A glutamate on a surface loop is the most distinctive residue of this site, with several of the binder's tyrosines gathered around it. It belongs to the target, a bacterial HEPN domain-containing protein, and the binder is a nanobody, numbered sequentially along its chain. Every structure here is a model, and every gain or loss in binding is computed rather than measured.

Target: MERVEYDIQTAEAMLEAGRYIYAVFMCQQAIEKGLKGFLAHGRREVLPIHNLRRIAELAEVVDDLGEDRLQRLDFLSQYYINARYKESLHDLQRGITEEFARECIRFSKDVIQWLDQKMK

Starting nanobody: QVQLVESGGGLVQAGGSLRLSCAASGFTVRGANMYWYRQAPGKEREWVAAIFGSKDWTEYADSVKGRFTISRDNAKNTVYLQMNSLKPEDTAVYYCYVNDYGKYWGQGTQVTVSA

A model of the two together, with the target as the first chain:
């Protein structure tokens, strides 16, 4: 989970720098790593996929998360950025506000804390 | 006790199709995370496809996307792998796998794709 904290810290730094799309991308990365870490802790298969709801389904935590959180995970999944296709970031930047990025960070921290509690 | 029995492997020409079956016993495939893996000679076993969750979500390795389809028939307690547009690189032993209740592998079925 230490790598997940670094991603959240990076998201916060990007937010403060006005780079809202990158802040949201770091949130997606943090949750993906958190869910994959939860899978690995439970000795479950960690597949090379990036859709957050699908990873939560593999982890069998969807009932505990609830549909509200799952819909937010679906929304965040749209912001997965393949490093080879960095140019599509500029197309996604429209409509990303500071308020939206702050909420993504808050949500991501809450999910990560929730995952930490389930591992104990 | 959990058992997985694969069938449907064989020799096929490049461009051809095969359907693999995995008959499960000792648990219900409905809602279980079910996987296909394959192992070519001299290589490590690699993940091919998965079906999981209450809505039968599917995921595929990049090398098989668009050519392979995983599905299940809950009435027959069976998982399938439909393999289309087969290539010589698909030659391997194919394994059915589940780890919801411990790690259980089938014995595998050989698929050989000739040029």
């Amino acid at each position: 989970m230490e790598r997940v904290e670094y991603d959240i810290q990076t998201a916060e730094a990007m937010l403060e720098a006005g780079r809202y799309i990158y802040a949201v991308f770091m949130c997606q990365q943090a949750i993906e790593k958190g869910l994959k870490g939860f899978l690995a802790h439970g000795r479950r298969e960690v597949l090379p996929i990036h859709n957050l709801r699908r990873i939560a389904e593999l982890a069998e935590v969807v009932d505990d998360l609830g549909e509200d959180r799952l819909q937010r995970l679906d929304f965040l999944s749209q912001y997965y950025i393949n490093a080879r296709y960095k140019e599509s970031l500029h197309d996604l930047q429209r409509g990303i506000t500071e308020e939206f990025a702050r909420e993504c960070i808050r949500f991501s921290k809450d999910v990560i804390q929730w995952l930490d509690q389930k591992m104990k | 006790q959990v058992q997985l029995v694969e069938s449907g492997g064989g020799l096929v020409q490049a461009g051809g199709s095969l359907r693999l079956s995995c008959a499960a016993s000792g648990f219900t495939v409905r809602g279980a995370n079910m996987y296909w893996y394959r192992q070519a000679p001299g290589k490590e076993r690699e993940w091919v496809a998965a079906i999981f969750g209450s809505k039968d979500w599917t995921e595929y390795a990049d090398s098989v996307k668009g050519r392979f389809t995983i599905s299940r028939d809950n009435a027959k307690n069976t998982v399938y792998l439909q393999m289309n547009s087969l290539k010589p690189e698909d030659t391997a032993v194919y394994y059915c796998y589940v780890n919801d209740y411990g790690k259980y592998w089938g014995q595998g079925t050989q698929v050989t794709v000739s040029a």

That glutamate is Glu45, and it hydrogen bonds to the binder's Tyr37 and Tyr97. Further along the target's loop, Leu47 and Pro48 lie against framework Trp47. On a neighbouring helix, the target's Arg54, Glu57 and Leu58 face CDR2, where the binder's Glu59 forms a salt bridge with Arg54.

The first trial is W57Y in CDR2, and this variant is predicted to bind better. Tyrosine rests against the target's Arg54 and Glu57 just as tryptophan did, while the binder's Asp100 loses its salt bridge to Arg44. A smaller, more polar ring may suit these charged neighbours, but the contacts alone do not explain the gain. This becomes the baseline.

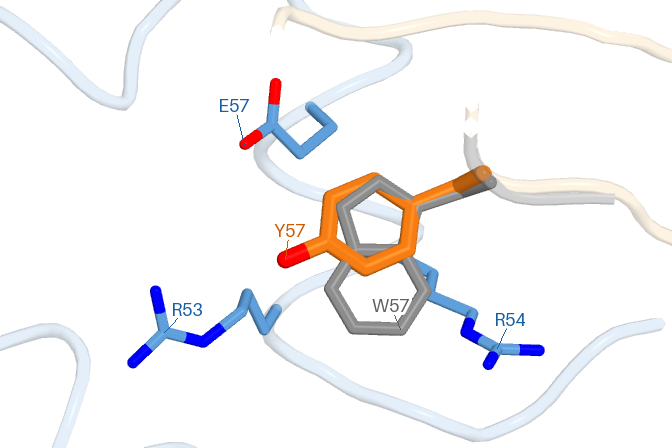
W57Y beside Arg53, Arg54 and Glu57, with the old side chain gray, the new one orange and target residues blue. These views use one predicted model apiece and draw its polar contacts as dashes; the text goes by what most predictions agree on, which may be fewer bonds.

The binder bearing S54T, also in CDR2, is expected to hold the target far less well than the baseline. Ser54 has no consistent target contact, yet with threonine the model cannot place the binder reliably. The branched side chain may disturb the loop's own shape.

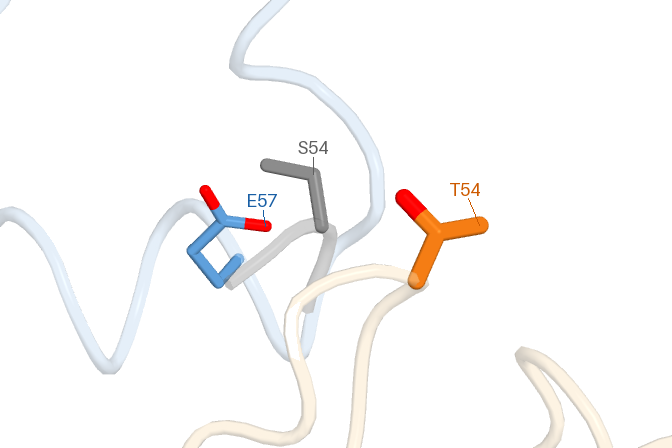
S54T near the target's Glu57.

For Y35W with G53Y, the computed verdict is far worse. In CDR1, Tyr35 lies against the target's Glu45 and Leu47, while Gly53 in CDR2 only grazes Glu57. Both changes add bulk, and no dependable binding mode emerges, but I cannot separate their effects.

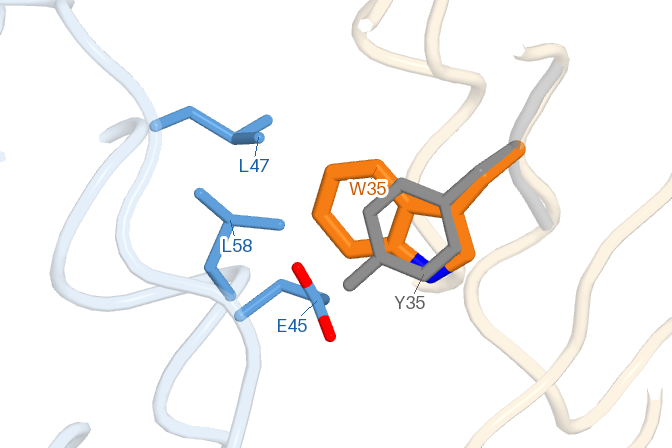
Y35W laid onto the earlier design's pose, with the target's Glu45, Leu47 and Leu58.

When N99H is introduced into CDR3, predicted binding declines sharply. Asn99 only brushes the target's Arg43, Arg44 and Glu45. The histidine variant has no trustworthy pose, so crowding by the ring is only a guess.

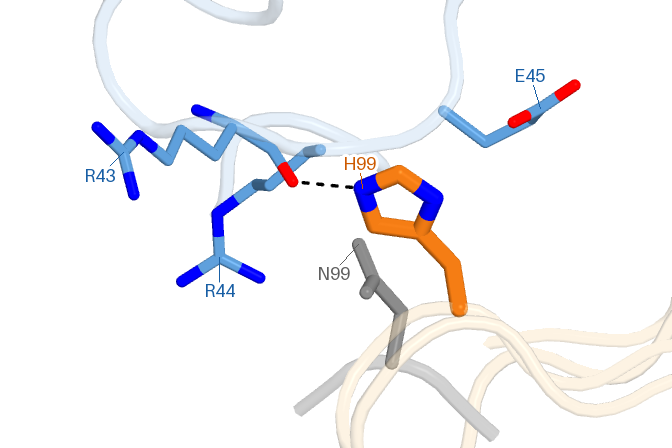
N99H beside the target's Arg43, Arg44 and Glu45.

Next comes G53R with Y97W, a variant modelled as binding far worse. Tyr97 in CDR3 both leans on the target's Glu45 and hydrogen bonds to it. Tryptophan lacks that hydroxyl, and arginine puts a long charged chain where there was none. Either could underlie the uncertain placement.

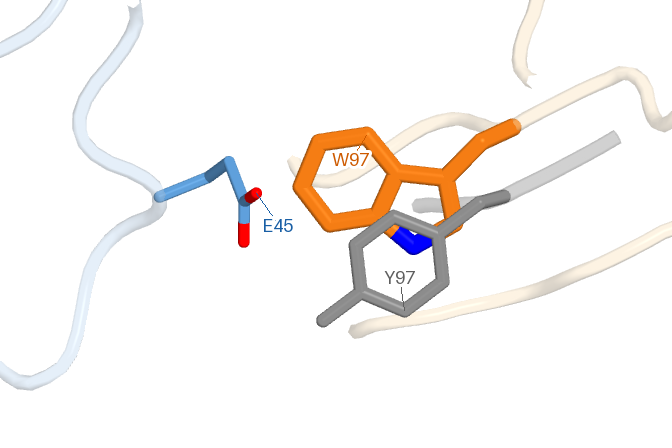
Y97W beside the target's Glu45.

Carrying Y35F and Y57E, the binder is predicted to grip far more weakly, and its position is unresolved. Phenylalanine keeps the ring that meets the target's Glu45 and Leu47 but drops the hydroxyl. Glutamate replaces the ring against Arg54 and Glu57 and might be repelled by the latter, though neither change is isolated.

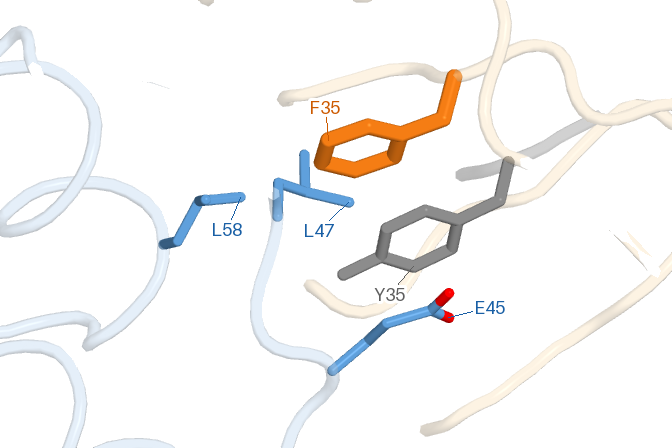
Y35F with the target's Glu45, Leu47 and Leu58.

For A50G with G53K, the prediction is again far worse. These CDR2 residues make only glancing contact, Ala50 with the target's Leu47 and Gly53 with Glu57, and the variant finds no convincing pose. Removing one glycine and adding another could alter the backbone's preferred shape.

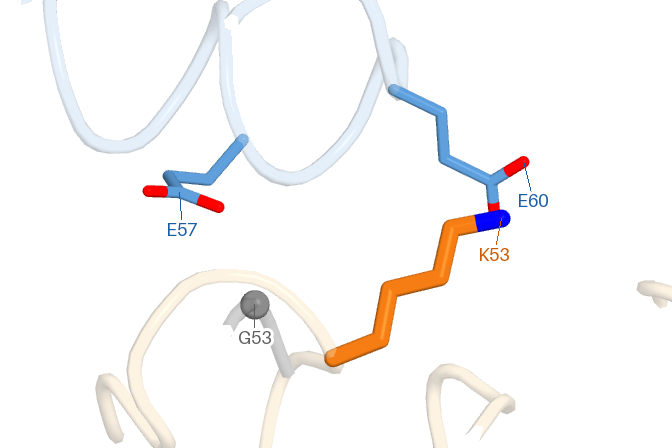
G53K laid onto the earlier design's pose, near the target's Glu57 and Glu60.

With S54N, computed binding declines, though less steeply than with threonine. Again there is no target contact to lose and no reliable pose afterwards. Both replacements are larger than serine, which hints that the loop prefers a small residue here.

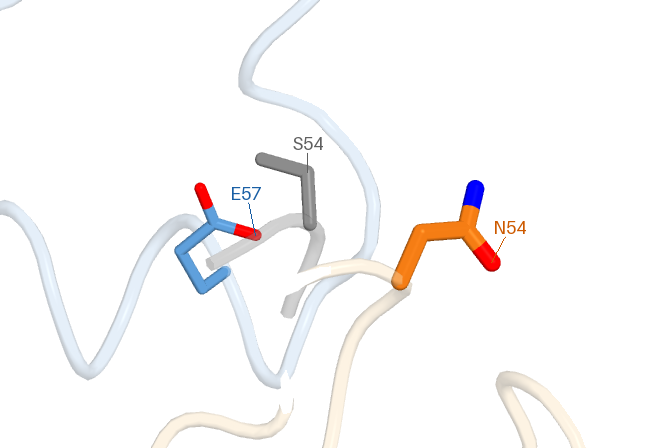
S54N near the target's Glu57.

The F52L variant is predicted to bind far worse. Phe52 in CDR2 spreads across the target's Arg54, Glu57 and Leu58, and with leucine the binder no longer settles convincingly. Hydrophobic character alone is evidently not enough to stand in for it.

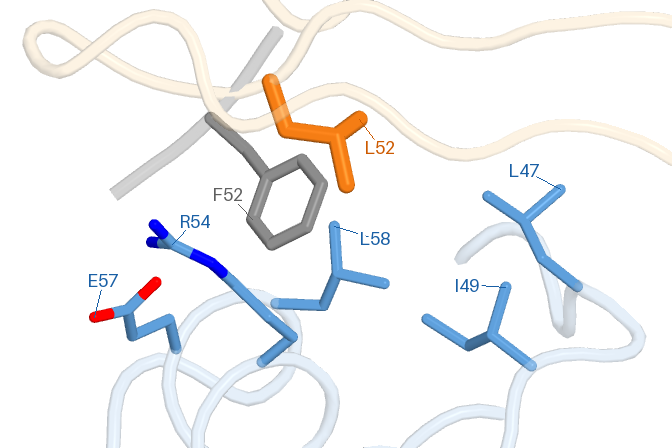
F52L among the target's Leu47, Ile49, Arg54, Glu57 and Leu58.

The binder bearing F52Y is expected to attach far less well than the baseline. Tyrosine retains the ring that covers the helix, yet the pose becomes uncertain. Perhaps this arrangement has no room for the added hydroxyl.

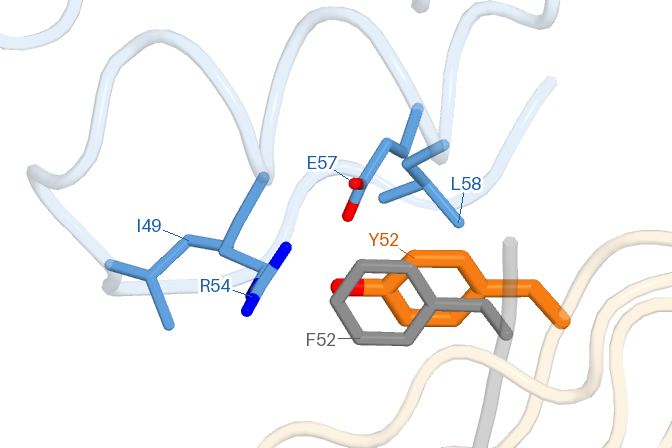
F52Y among the target's Ile49, Arg54, Glu57 and Leu58.

For G53R alone, the computed call is far worse. Where glycine skims the target's Glu57, arginine might offer a salt bridge, but no credible complex appears. The loop may need glycine's small size or backbone freedom. This change could account for the earlier G53R and Y97W result, leaving the tryptophan's effect unknown.

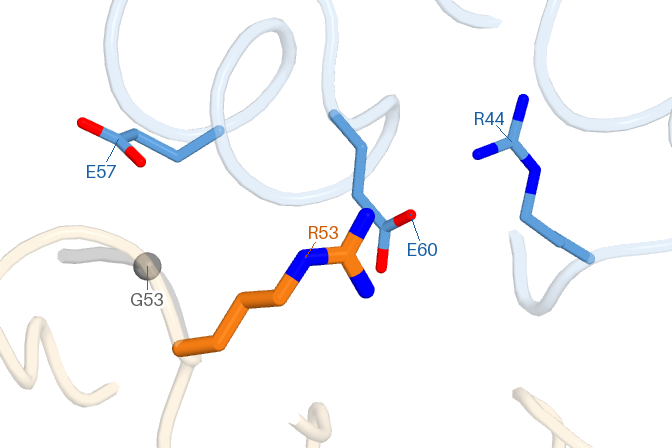
G53R laid onto the earlier design's pose, with the target's Arg44, Glu57 and Glu60.

When Y57R and Y97N go in together, predicted binding falls steeply, with no secure pose. One ring leaves the target's Arg54 and Glu57, and the other leaves Glu45. The new arginine could be repelled by Arg54, and asparagine may be too short to reach Glu45, but their shares are unknown.

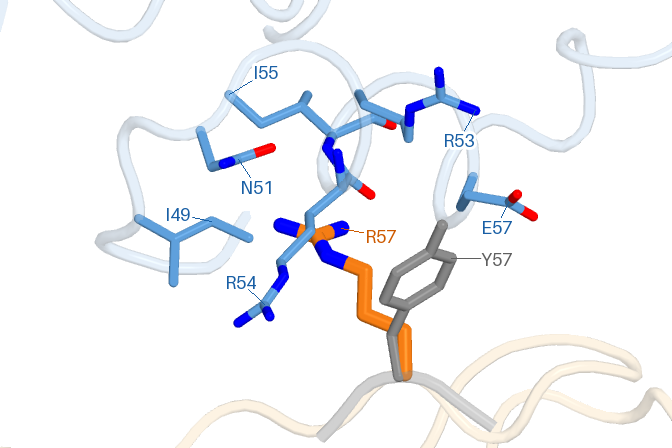
Y57R laid onto the earlier design's pose, with target residues including Arg53, Arg54 and Glu57.

The variant with Y35N and G53S is modelled as binding far worse and cannot be placed with confidence. Asparagine removes the ring against the target's Glu45 and Leu47, and serine replaces the glycine near Glu57. Even a small side chain may be unwelcome there, although the lost ring is an equally plausible cause.

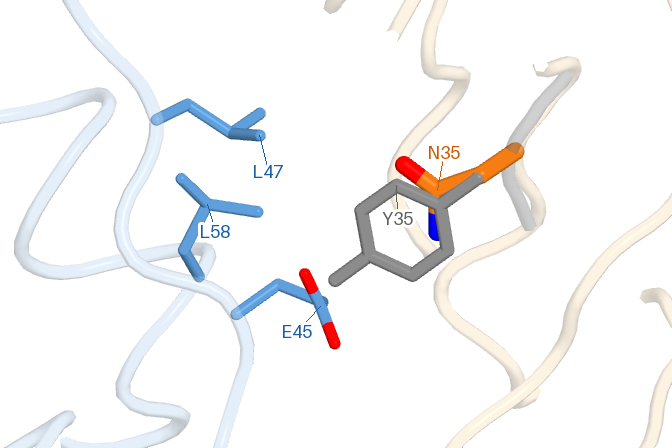
Y35N laid onto the earlier design's pose, with the target's Glu45, Leu47 and Leu58.

With N33F in CDR1, the binder is expected to hold on far more poorly. Asn33 hydrogen bonds to the backbone of the target's Leu58, which a phenylalanine side chain cannot do. That loss or the added bulk may explain why no firm pose is found.

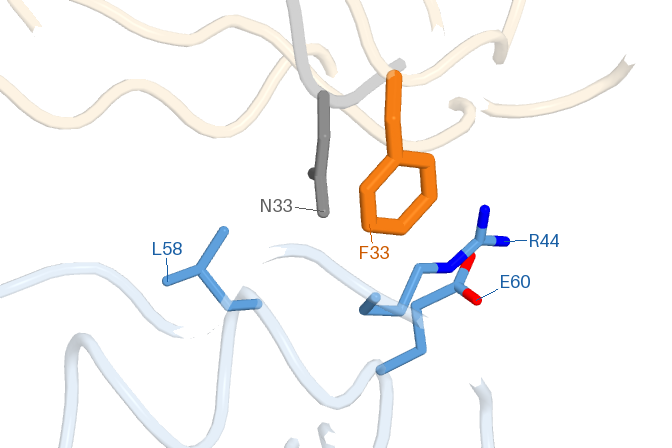
N33F near the target's Arg44, Leu58 and Glu60.

For F52N with Y97L, the computed verdict is far better. The binder shifts on the target. Asn52 gives up the phenylalanine's broad coverage of the helix, but touches Leu58 and hydrogen bonds to its backbone. Leu97 still lies against Glu45, without tyrosine's hydrogen bond.

In the shifted pose, the binder's Tyr35 gains a hydrogen bond to the Glu45 backbone, Lys55 forms a salt bridge with Asp63, and Glu59 reaches Leu58, while Tyr57 leaves Arg54. Unlike leucine or tyrosine at position 52, asparagine brings a short polar group suited to an exposed backbone. I suspect the reseating matters more than any single bond, and neither change can take sole credit. Both enter the baseline.

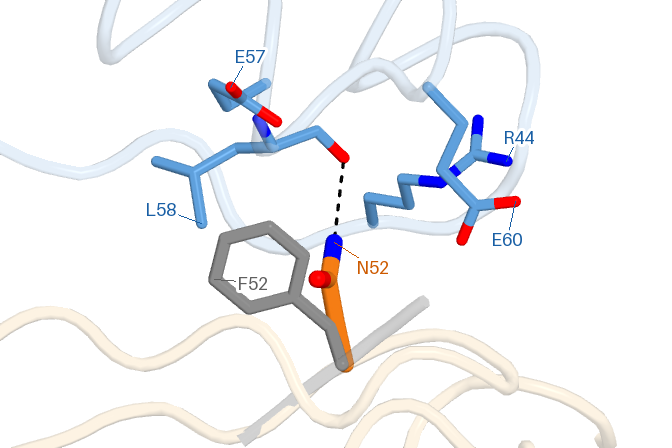
F52N with the old binder laid onto the new pose, beside the target's Arg44, Glu57, Leu58 and Glu60.

When L97P and N99V are introduced into this baseline, predicted binding declines. Pro97 loses leucine's steady contact with the target's Glu45, and Val99 merely rests against that glutamate, where Asn99 was hydrogen bonding to it. Elsewhere, Asn33 takes over the bond to the Leu58 backbone, Asn52 moves to the Glu57 backbone, and the backbone of Ser54 bonds to Glu60. These gains apparently do not offset the looser hold on Glu45, so the pair is dropped.

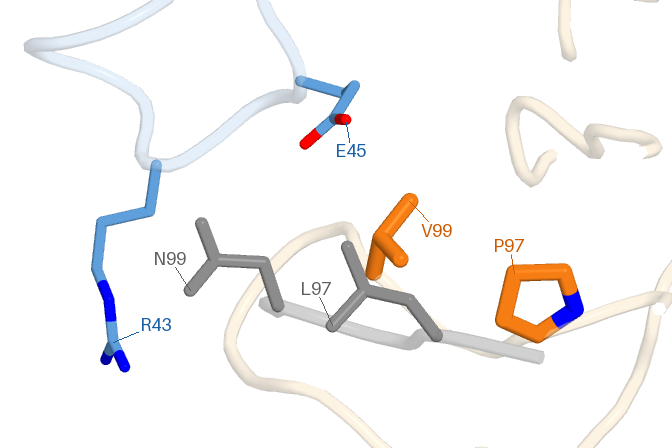
L97P and N99V beside the target's Arg43 and Glu45.

The best design overall carries W57Y, F52N and Y97L. It is predicted to bind far better than the starting nanobody, with moderate confidence in its modelled interface.

Final nanobody: QVQLVESGGGLVQAGGSLRLSCAASGFTVRGANMYWYRQAPGKEREWVAAINGSKDYTEYADSVKGRFTISRDNAKNTVYLQMNSLKPEDTAVYYCLVNDYGKYWGQGTQVTVSA

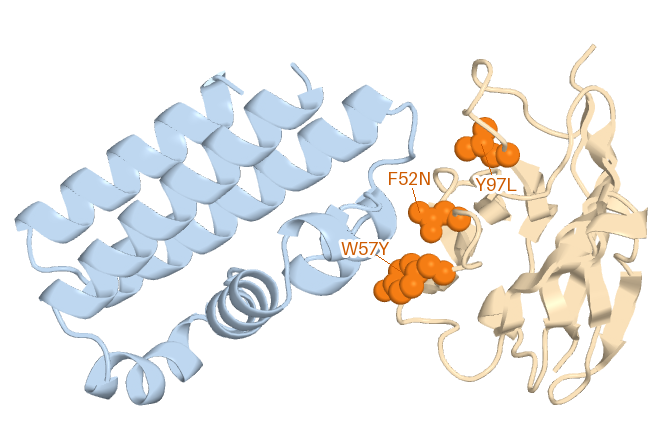
The whole final complex, with the target pale blue, the binder pale orange and the side chains that differ from the start as orange spheres.

The predictions favor a binder that surrounds the target's Glu45, with hydrogen bonds from Tyr37 and Asn99, a backbone hydrogen bond from Tyr35, a salt bridge from Lys103 and packing from Leu97. The nonpolar stretch of Leu47, Pro48 and Ile49 suits the broad ring of the binder's Trp47, with Tyr35 helping to cover Leu47.

Along the target's helix, they favor a short amide at binder position 52 for the Leu58 backbone, tested only together with Leu97, and tyrosine at 57 against Glu57 and Leu58. Charges are best matched, binder Glu59 to Arg54 and binder Lys55 to Asp63, although the binder's Lys65 remains near the like charge of Arg54.

They argue against weakening the hold on Glu45, placing large rings at binder positions 33 or 99, or enlarging Gly53 and Ser54, despite how little those two touch the target. Most of these warnings come from the pose before the shift, and the case against any side chain at position 53 rests largely on paired changes.